The target is the outer membrane lipoprotein BamD-like domain-containing protein from a Myxococcales bacterium.

Target sequence: MGDELRAELVLIGKARRALQADDPQRALELLDAHARAFPQGQMREDRQVLRIEALCAADKGQQARAEARQLLRTYPGSAHAGRVREACPTR

Starting binder sequence: MIEFIFKENGVEFKIKVEEDEDGEITDVSLEFFIPEKFIKKHPLRYRYFLRKIGRLKKFMEKSFEKGKLTKELLYNIIDKFKWLITDYVNS

A model of the two together, with the target as the first chain:
């Protein structure tokens, strides 16, 4: 548990920082690496939310909104629903 | 000394970090306050939240004891604490 969580925290943290630095492609690469290594990891929802934000920043808004709808179906009671809906608005 | 404070809906979370002149972490302490109204409103959700926080706190403490708590890892852990708190107060 500790070694996997450490690796998840590093990957998700690097992805978050890449997105904050306006490098959404790098963020997507790191998020894909997390998905391959930890598909059922403790930070899988964190990954999915960040991926939606990164897709939007990478000018892939249609895909971002499609993934947002899927996430809300998967986690209908998510406390992060507002963040997900606002990540890439159509308006 | 570095101090991180996060407040949301009356829940408070504080981490104090001591570092040496080279920037290496020499001590870390964590405090949080949860209003009684959140505890009474959903006792089972509170217990689940405490378990998640406790596991992450233990992971941080063990990483520090093993000399593996870098600043990068610490910032990633802080972000996960914030995520858990947001999930709890908005659930």
């Amino acid at each position: 548990m500790g070694d996997e969580l450490r690796a998840e925290l590093v990957l998700i943290g690097k992805a978050r920082r890449a997105l904050q630095a306006d490098d959404p492609q790098r963020a997507l690469e790191l998020l894909d690496a997390h998905a391959r290594a930890f598909p059922q990891g403790q930070m899988r929802e964190d990954r999915q939310v960040l991926r939606i934000e990164a897709l939007c920043a990478a000018d892939k808004g249609q895909q971002a909104r499609a993934e947002a709808r899927q996430l809300l179906r998967t986690y209908p009671g998510s406390a992060h629903a507002g963040r997900v809906r606002e990540a890439c608005p159509t308006r | 000394m570095i101090e991180f404070i996060f407040k949301e809906n009356g829940v408070e979370f504080k981490i104090k970090v001591e570092e040496d002149e080279d920037g290496e972490i020499t001590d870390v302490s964590l405090e949080f306050f949860i209003p009684e109204k959140f505890i009474k409103k959903h006792p089972l959700r509170y217990r689940y939240f405490l378990r998640k926080i406790g596991r992450l706190k233990k992971f941080m403490e063990k990483s520090f004891e093993k000399g593996k708590l870098t600043k990068e890892l610490l910032y990633n852990i802080i972000d996960k604490f914030k995520w858990l708190i947001t999930d709890y107060v908005n659930s």

All structures and outcomes here come from computation, with no affinity measured in the lab.

The first trial made the edits F59H and T86I, and predicted affinity decreased sharply. In the starting design, which served as the baseline, binder Phe59 on helix 2 lay against the target's Gly2, Leu5, Arg6 and Leu9, while Thr86 on helix 3 touched target His80. Histidine is smaller and more polar than phenylalanine, so it may have covered the leucines less well. However, the variant could not be placed reliably on the target, and either edit could have been responsible.

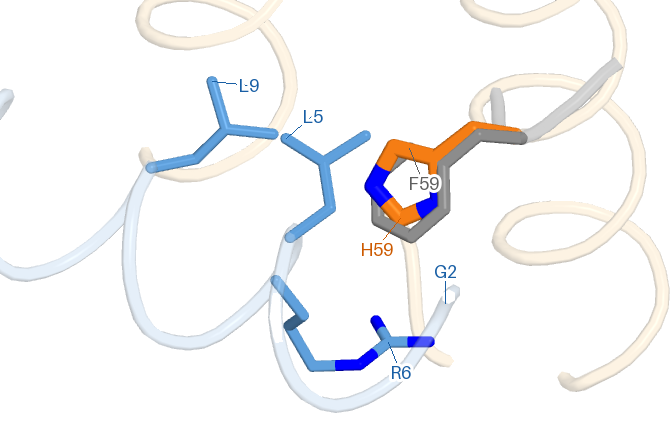
F59H is overlaid on the baseline pose near target Gly2, Leu5, Arg6 and Leu9, with the old side chain gray, the new one orange and target residues blue. In every panel, a dashed line is a polar contact in that particular model; a bond that most other predictions lack is treated as absent in the text.

Trial 2 combined F59Y with W83Y and gave a far poorer predicted binder. Binder Trp83, on helix 3, had rested against target Glu45, Asp46, Val49 and His80. Both positions stayed aromatic, but one gained a hydroxyl near a greasy patch and the other lost ring area. No convincing complex emerged to show which mattered.

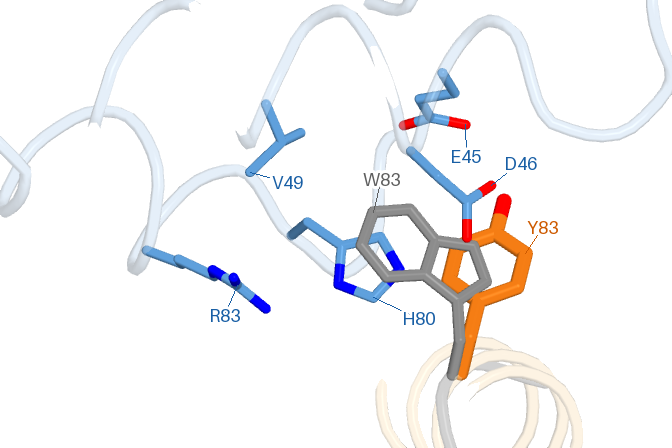
W83Y is superimposed on the baseline pose beside target Glu45, Asp46, Val49, His80 and Arg83.

In trial 3, W83Y alone was predicted to be severely damaging, again leaving the binding mode uncertain. Tyrosine probably could not cover the surface around target Val49 and His80 as the broader indole did. Since this edit was sufficient for a large loss, the previous trial said little about F59Y.

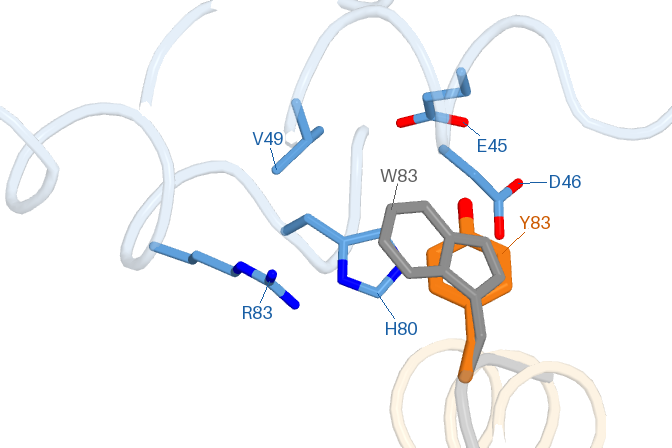
W83Y is shown on the baseline pose with target Glu45, Asp46, Val49 and His80.

With D79L and D87Y in trial 4, predicted affinity fell steeply. Both sites were on binder helix 3, where Asp79 had formed a salt bridge with target Arg16 and Asp87 had touched target Ala79. Leucine cannot pair with a charge, and tyrosine needs much more room than aspartate. Either could explain the loss, though the model offered no dependable arrangement to inspect.

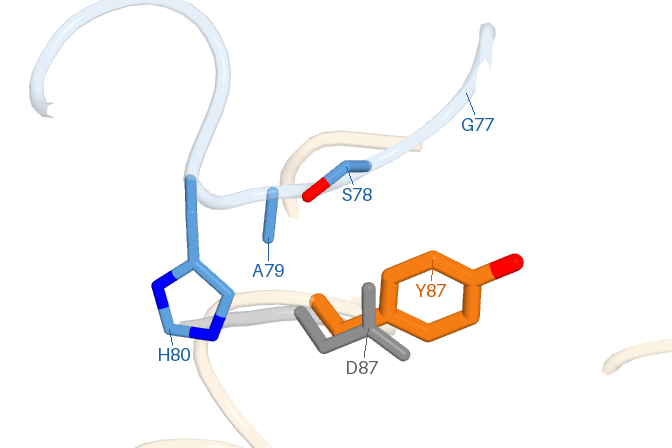
D87Y appears beside target Gly77, Ser78, Ala79 and His80.

Trial 5, F59M with E72K, also produced a much poorer predicted binder, with no well-defined position on the target. Methionine kept binder position 59 hydrophobic but gave up the flat, rigid ring. Glu72, on helix 3, had made a salt bridge with target Arg17, so lysine there may have turned attraction into repulsion.

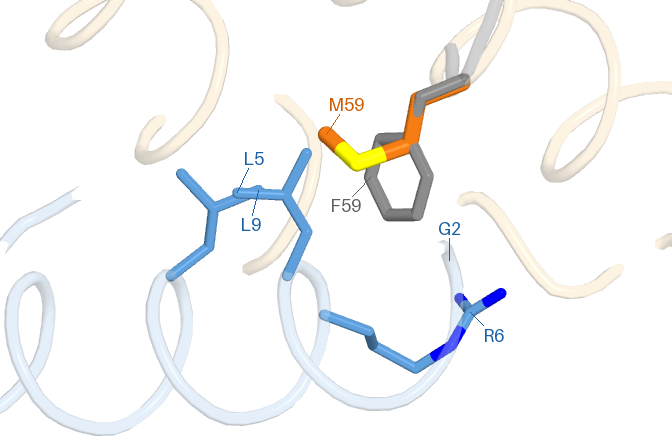
F59M is laid over the baseline pose near target Gly2, Leu5, Arg6 and Leu9.

W83N, the only edit in trial 6, caused a large decrease in predicted affinity. The complex was too uncertain to read, but a short, polar asparagine would leave much of the tryptophan's footprint on target Val49 and its neighbors bare. As with tyrosine, lost packing area was a plausible cause.

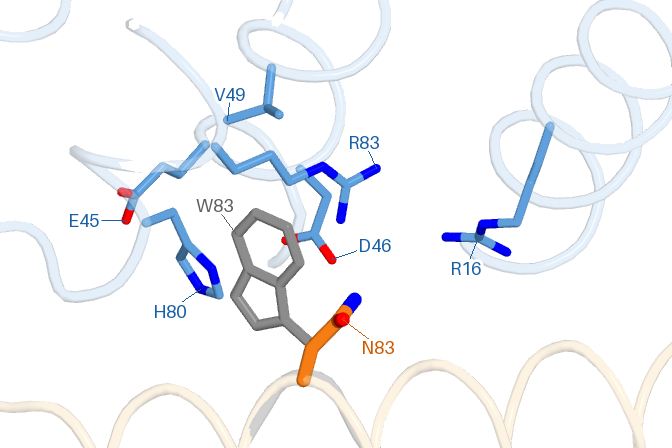
W83N is overlaid on the baseline pose among target Arg16, Glu45, Asp46, Val49, His80 and Arg83.

Trial 7 paired K68Y with W83R, which was predicted to be highly damaging. Lys68, in a binder loop, had leaned on target Arg6. An arginine at binder position 83 might in principle have paired with target Glu45 or Asp46, yet no credible complex formed. That fit a need for tryptophan's broad ring, although K68Y could have contributed.

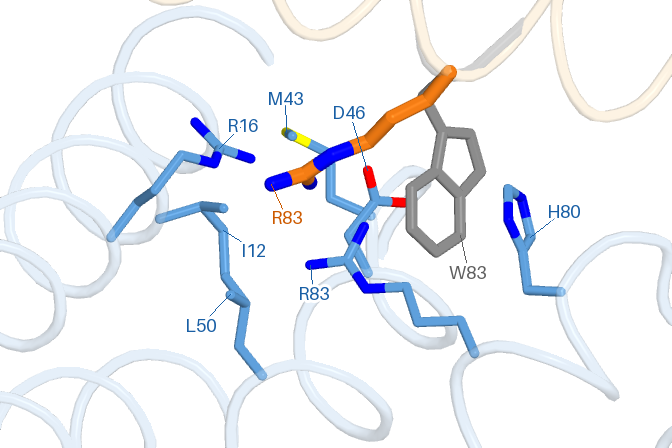
W83R is placed on the baseline pose near target Ile12, Arg16, Met43, Asp46, Leu50, His80 and Arg83.

Predicted affinity dropped heavily with R55V and F59N in trial 8. Binder Arg55, on helix 2, had no consistent contact with the target at this stage, whereas asparagine at position 59 removed the ring covering target Leu5 and Leu9. F59N was thus the likelier culprit, but the edits were not separated and the variant's placement was unreliable.

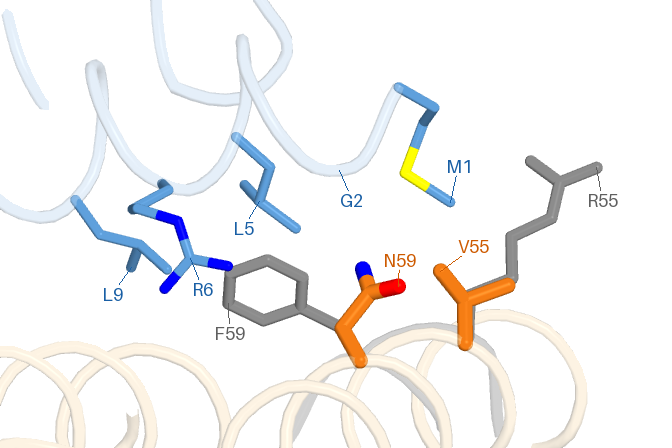
F59N and R55V are superimposed on the baseline pose near target Met1, Gly2, Leu5, Arg6 and Leu9.

In trial 9, F59H and N76T made a far poorer predicted binder. Asn76, on binder helix 3, had packed against target Leu9 and hydrogen-bonded to both its backbone and Arg17. The shorter, branched threonine might not have reached those partners. With the binding mode unresolved, this could not be distinguished from the cost of replacing Phe59.

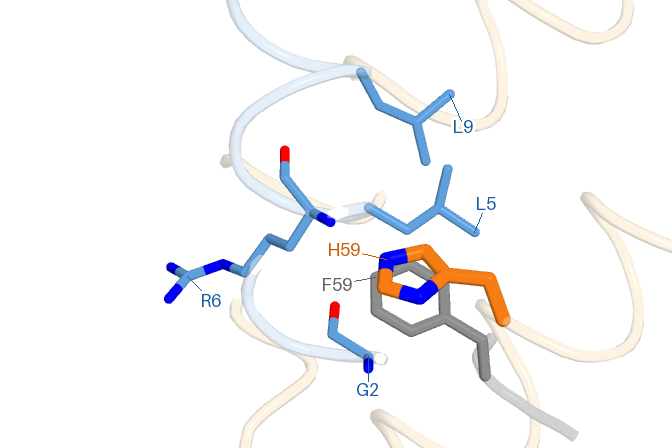
F59H is shown with target Gly2, Leu5, Arg6 and Leu9.

Trial 10 introduced F59Y and L73F, and predicted affinity again decreased greatly. Binder Leu73, on helix 3, had shared target Arg6 and Leu9 with Phe59. Enlarging both side chains may have crowded that patch, although there was no trustworthy structure to confirm it.

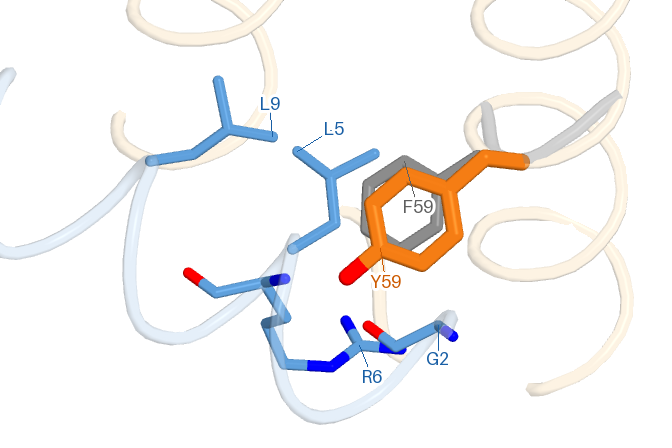
F59Y is overlaid on the baseline pose beside target Gly2, Leu5, Arg6 and Leu9.

The F59L and T86Y edits of trial 11 were predicted to be very damaging too. Leucine offered the target's Leu5 and Leu9 a smaller hydrophobic surface than phenylalanine, while tyrosine added bulk where the binder met target His80. The variant found no clear placement, so the starting design remained the baseline.

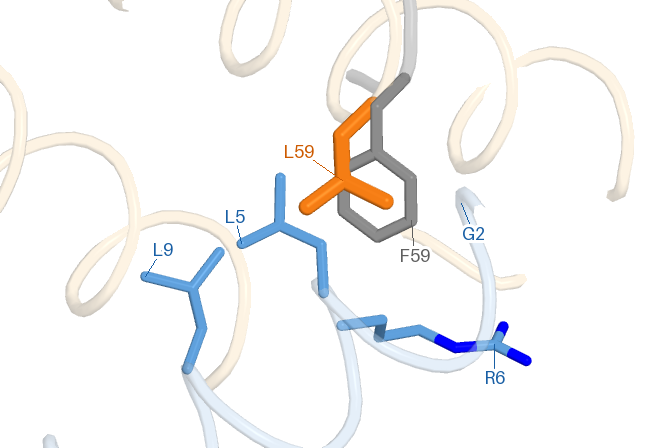
F59L appears next to target Gly2, Leu5, Arg6 and Leu9.

Trial 12 made the single edit K80H, and predicted affinity increased substantially. Lys80, on binder helix 3, had touched target Met43 and formed a salt bridge with Asp46. The histidine packed against target Leu9, Met43 and Asp46 and hydrogen-bonded to Arg16 and Asp46. A compact ring that can both donate and accept hydrogen bonds probably suited this mix of greasy, acidic and basic neighbors better than a flexible positive charge.

The binder also shifted on the target. On helix 2, its Arg45 reached target Ala79, and its Tyr48 met target Gly77 and hydrogen-bonded to Glu45. In exchange, binder Glu72 lost its salt bridge to Arg17, Leu73 left Leu9, and Asn76 lost its hydrogen bond to the Leu9 backbone. The gain may therefore have reflected the whole rearrangement. K80H was carried into the new baseline.

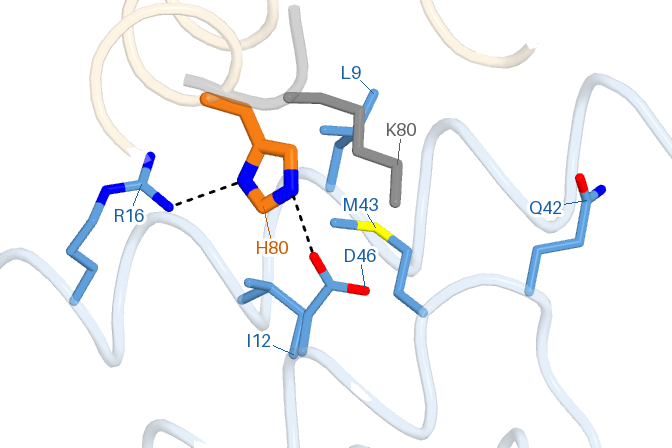
K80H is shown among target Leu9, Ile12, Arg16, Gln42, Met43 and Asp46.

D87M and S91A, in trial 13, gave a much poorer predicted binder than this baseline. After the shift, binder Asp87 had a hydrogen bond to target His80 and a salt bridge with target Arg83. Methionine still touched those residues but could make neither polar interaction. In the binder's terminal loop, Ser91 had rested on target Ala79, and alanine only grazed that area. Losing the polar partner for His80 and Arg83 seemed the likelier cause, though it was not tested alone.

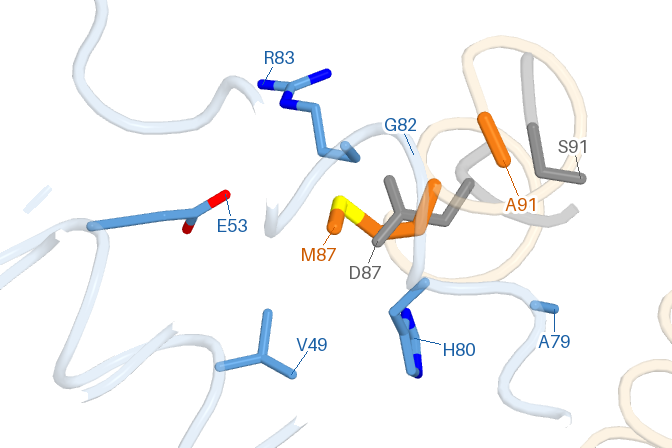
D87M and S91A are shown near target Val49, Glu53, Ala79, His80, Gly82 and Arg83.

Trial 14 brought L73D and D87S, which together were predicted to be advantageous. Binder Leu73 had been touching only target Arg6, and aspartate kept that contact while adding a salt bridge. Ser87 gave up the salt bridge to target Arg83 but hydrogen-bonded to it and to target His80, suggesting that a small polar group could serve there without a charge.

Elsewhere, binder Arg55 gained a hydrogen bond to target Gln42, Asn76 packed against Leu9, and Trp83 reached target Arg83. Binder Phe59 lost touch with Leu9, and Lys68 lost a salt bridge to target Asp3. Neither edit could be credited separately, and both joined the baseline.

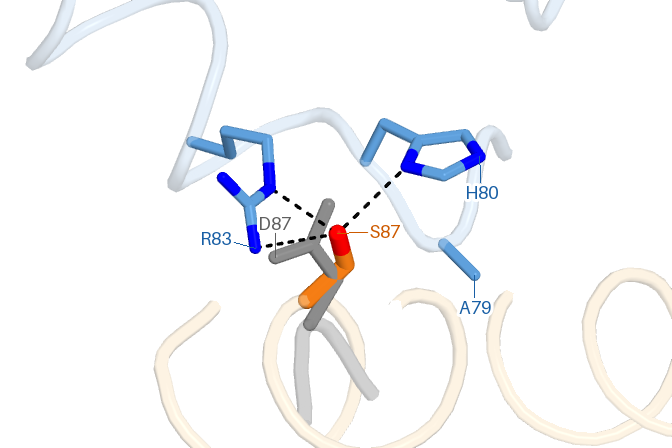
D87S appears with target Ala79, His80 and Arg83.

With F59K and D73N in trial 15, predicted affinity decreased by a wide margin, and the complex became uncertain. Binder Phe59 had still covered target Gly2, Leu5 and Arg6, so lysine would put a positive charge beside that arginine. Asparagine at position 73 removed the negative charge paired with the same residue. Both edits plausibly made the binder a worse match for Arg6.

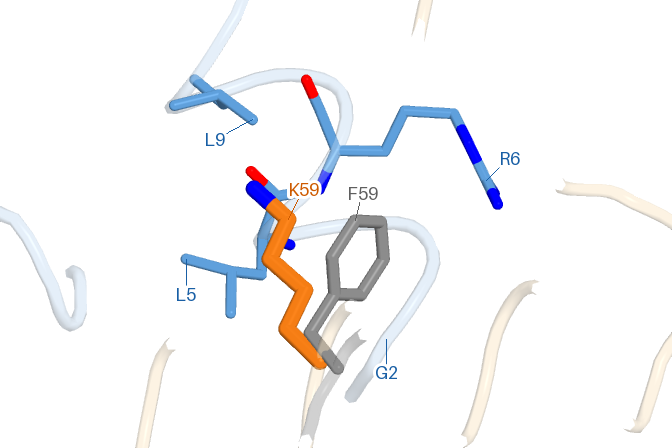
F59K is laid onto the baseline pose near target Gly2, Leu5, Arg6 and Leu9.

Trial 16, R55N with K68Q, yielded a poorer predicted binder. Binder Arg55 had packed against target Gln42 and hydrogen-bonded to its side chain and backbone, while the shorter asparagine merely brushed Gln42 and Leu5. The backbone of Lys68 had hydrogen-bonded to target Arg6, which Gln68 scarcely touched. Binder Leu56 and Phe59 gained contact with target Leu9 as Asn76 lost it, but this apparently did not make up for the missing hydrogen bonds.

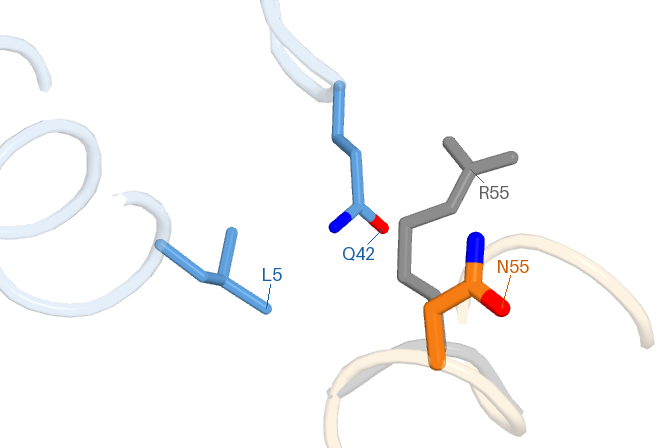
R55N is shown beside target Leu5 and Gln42.

The L44H and Y48W edits of trial 17 were predicted to be tolerated, leaving modelled affinity about the same. On binder helix 2, Leu44 had touched target Gly77, and histidine nearly lost that contact. Tyr48 had lain against target Tyr75, Gly77 and Ser78, while tryptophan spread over Glu45 and the stretch from Gly77 to His80, hydrogen-bonding to Glu45. Binder Tyr88 and Ser91 also picked up target Ala79. The contacts did not explain why this wider coverage brought no benefit, and the baseline was unchanged.

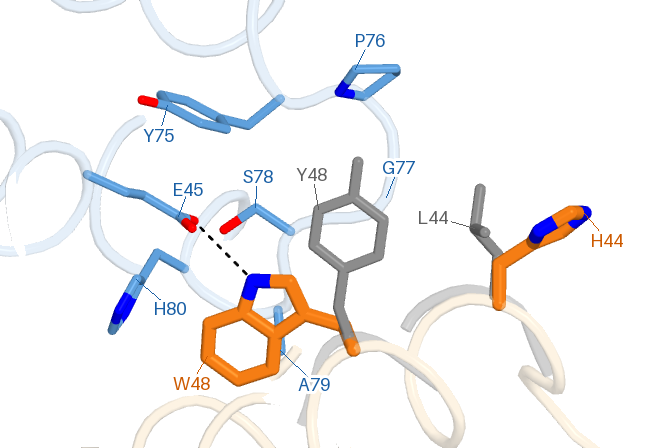
Y48W and L44H are shown by target Glu45 and the stretch from Tyr75 to His80.

In trial 18, Y48S and Y75F increased predicted affinity. Binder Ser48 sat against target Ser78 and Ala79 and hydrogen-bonded to the Ala79 backbone, so a small side chain may have let this loop approach closely. On helix 3, binder Tyr75 had lacked a lasting target contact, whereas phenylalanine packed against target Arg17. Binder Leu56 gained contact with Leu9 and Asp79 gained a salt bridge to Arg16, while Leu44 left Gly77 and binder His80 lost its hydrogen bond to Asp46. The improvement belonged to the pair, and both edits were kept.

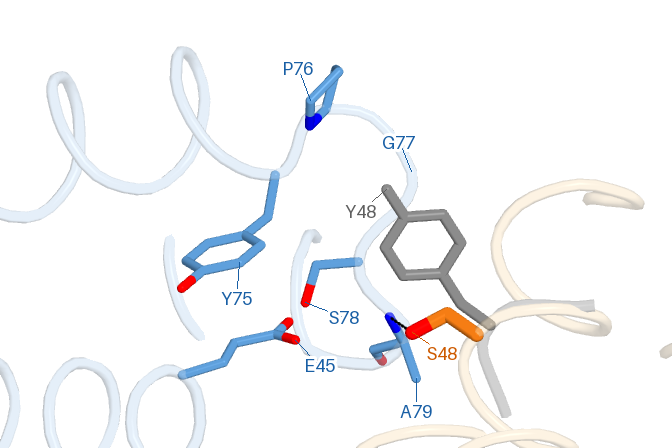
Y48S appears near target Glu45, Tyr75, Pro76, Gly77, Ser78 and Ala79.

The best design overall carried Y48S, L73D, Y75F, K80H and D87S. It was a far better predicted binder than the start, with a confidently modelled interface.

Final binder sequence: MIEFIFKENGVEFKIKVEEDEDGEITDVSLEFFIPEKFIKKHPLRYRSFLRKIGRLKKFMEKSFEKGKLTKEDLFNIIDHFKWLITSYVNS

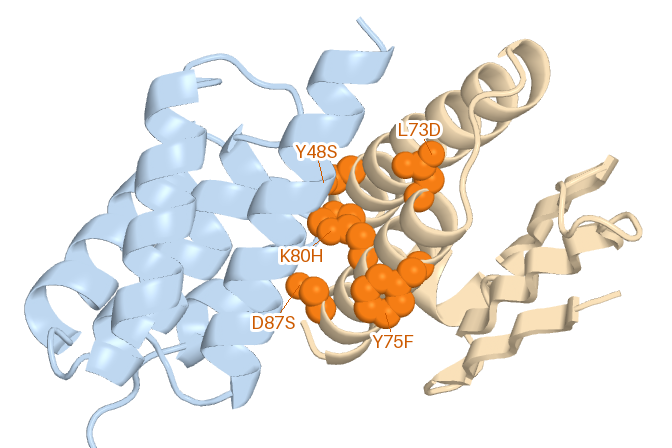
The whole final complex is shown with the target pale blue, the binder pale orange and the side chains that differ from the start as orange spheres.

Against this target, the predictions favor an interface built on binder helices 2 and 3. The clearest preferences are histidine at position 80, among target Leu9, Arg16, Met43 and Asp46, and tryptophan at 83, spanning target Asp46, Val49, Leu50 and His80. Phe59 also looks worth keeping over target Gly2, Leu5 and Arg6, since every variant replacing it fared much worse, though always alongside another edit.

Around these, the predictions favor acids at binder positions 73 and 79 facing target Arg6, Arg16 and Arg17, with Phe75 against Arg17. They also favor a long hydrogen-bond donor at 55 for target Gln42, and small polar side chains at 48 and 87 for the target's Ala79 backbone and His80. These preferences rest on paired edits and are less certain. The changes to avoid, by the same predictions, are replacing Trp83 or Phe59, removing the acids that face the target's arginines, and putting a large, mostly hydrophobic side chain at position 87.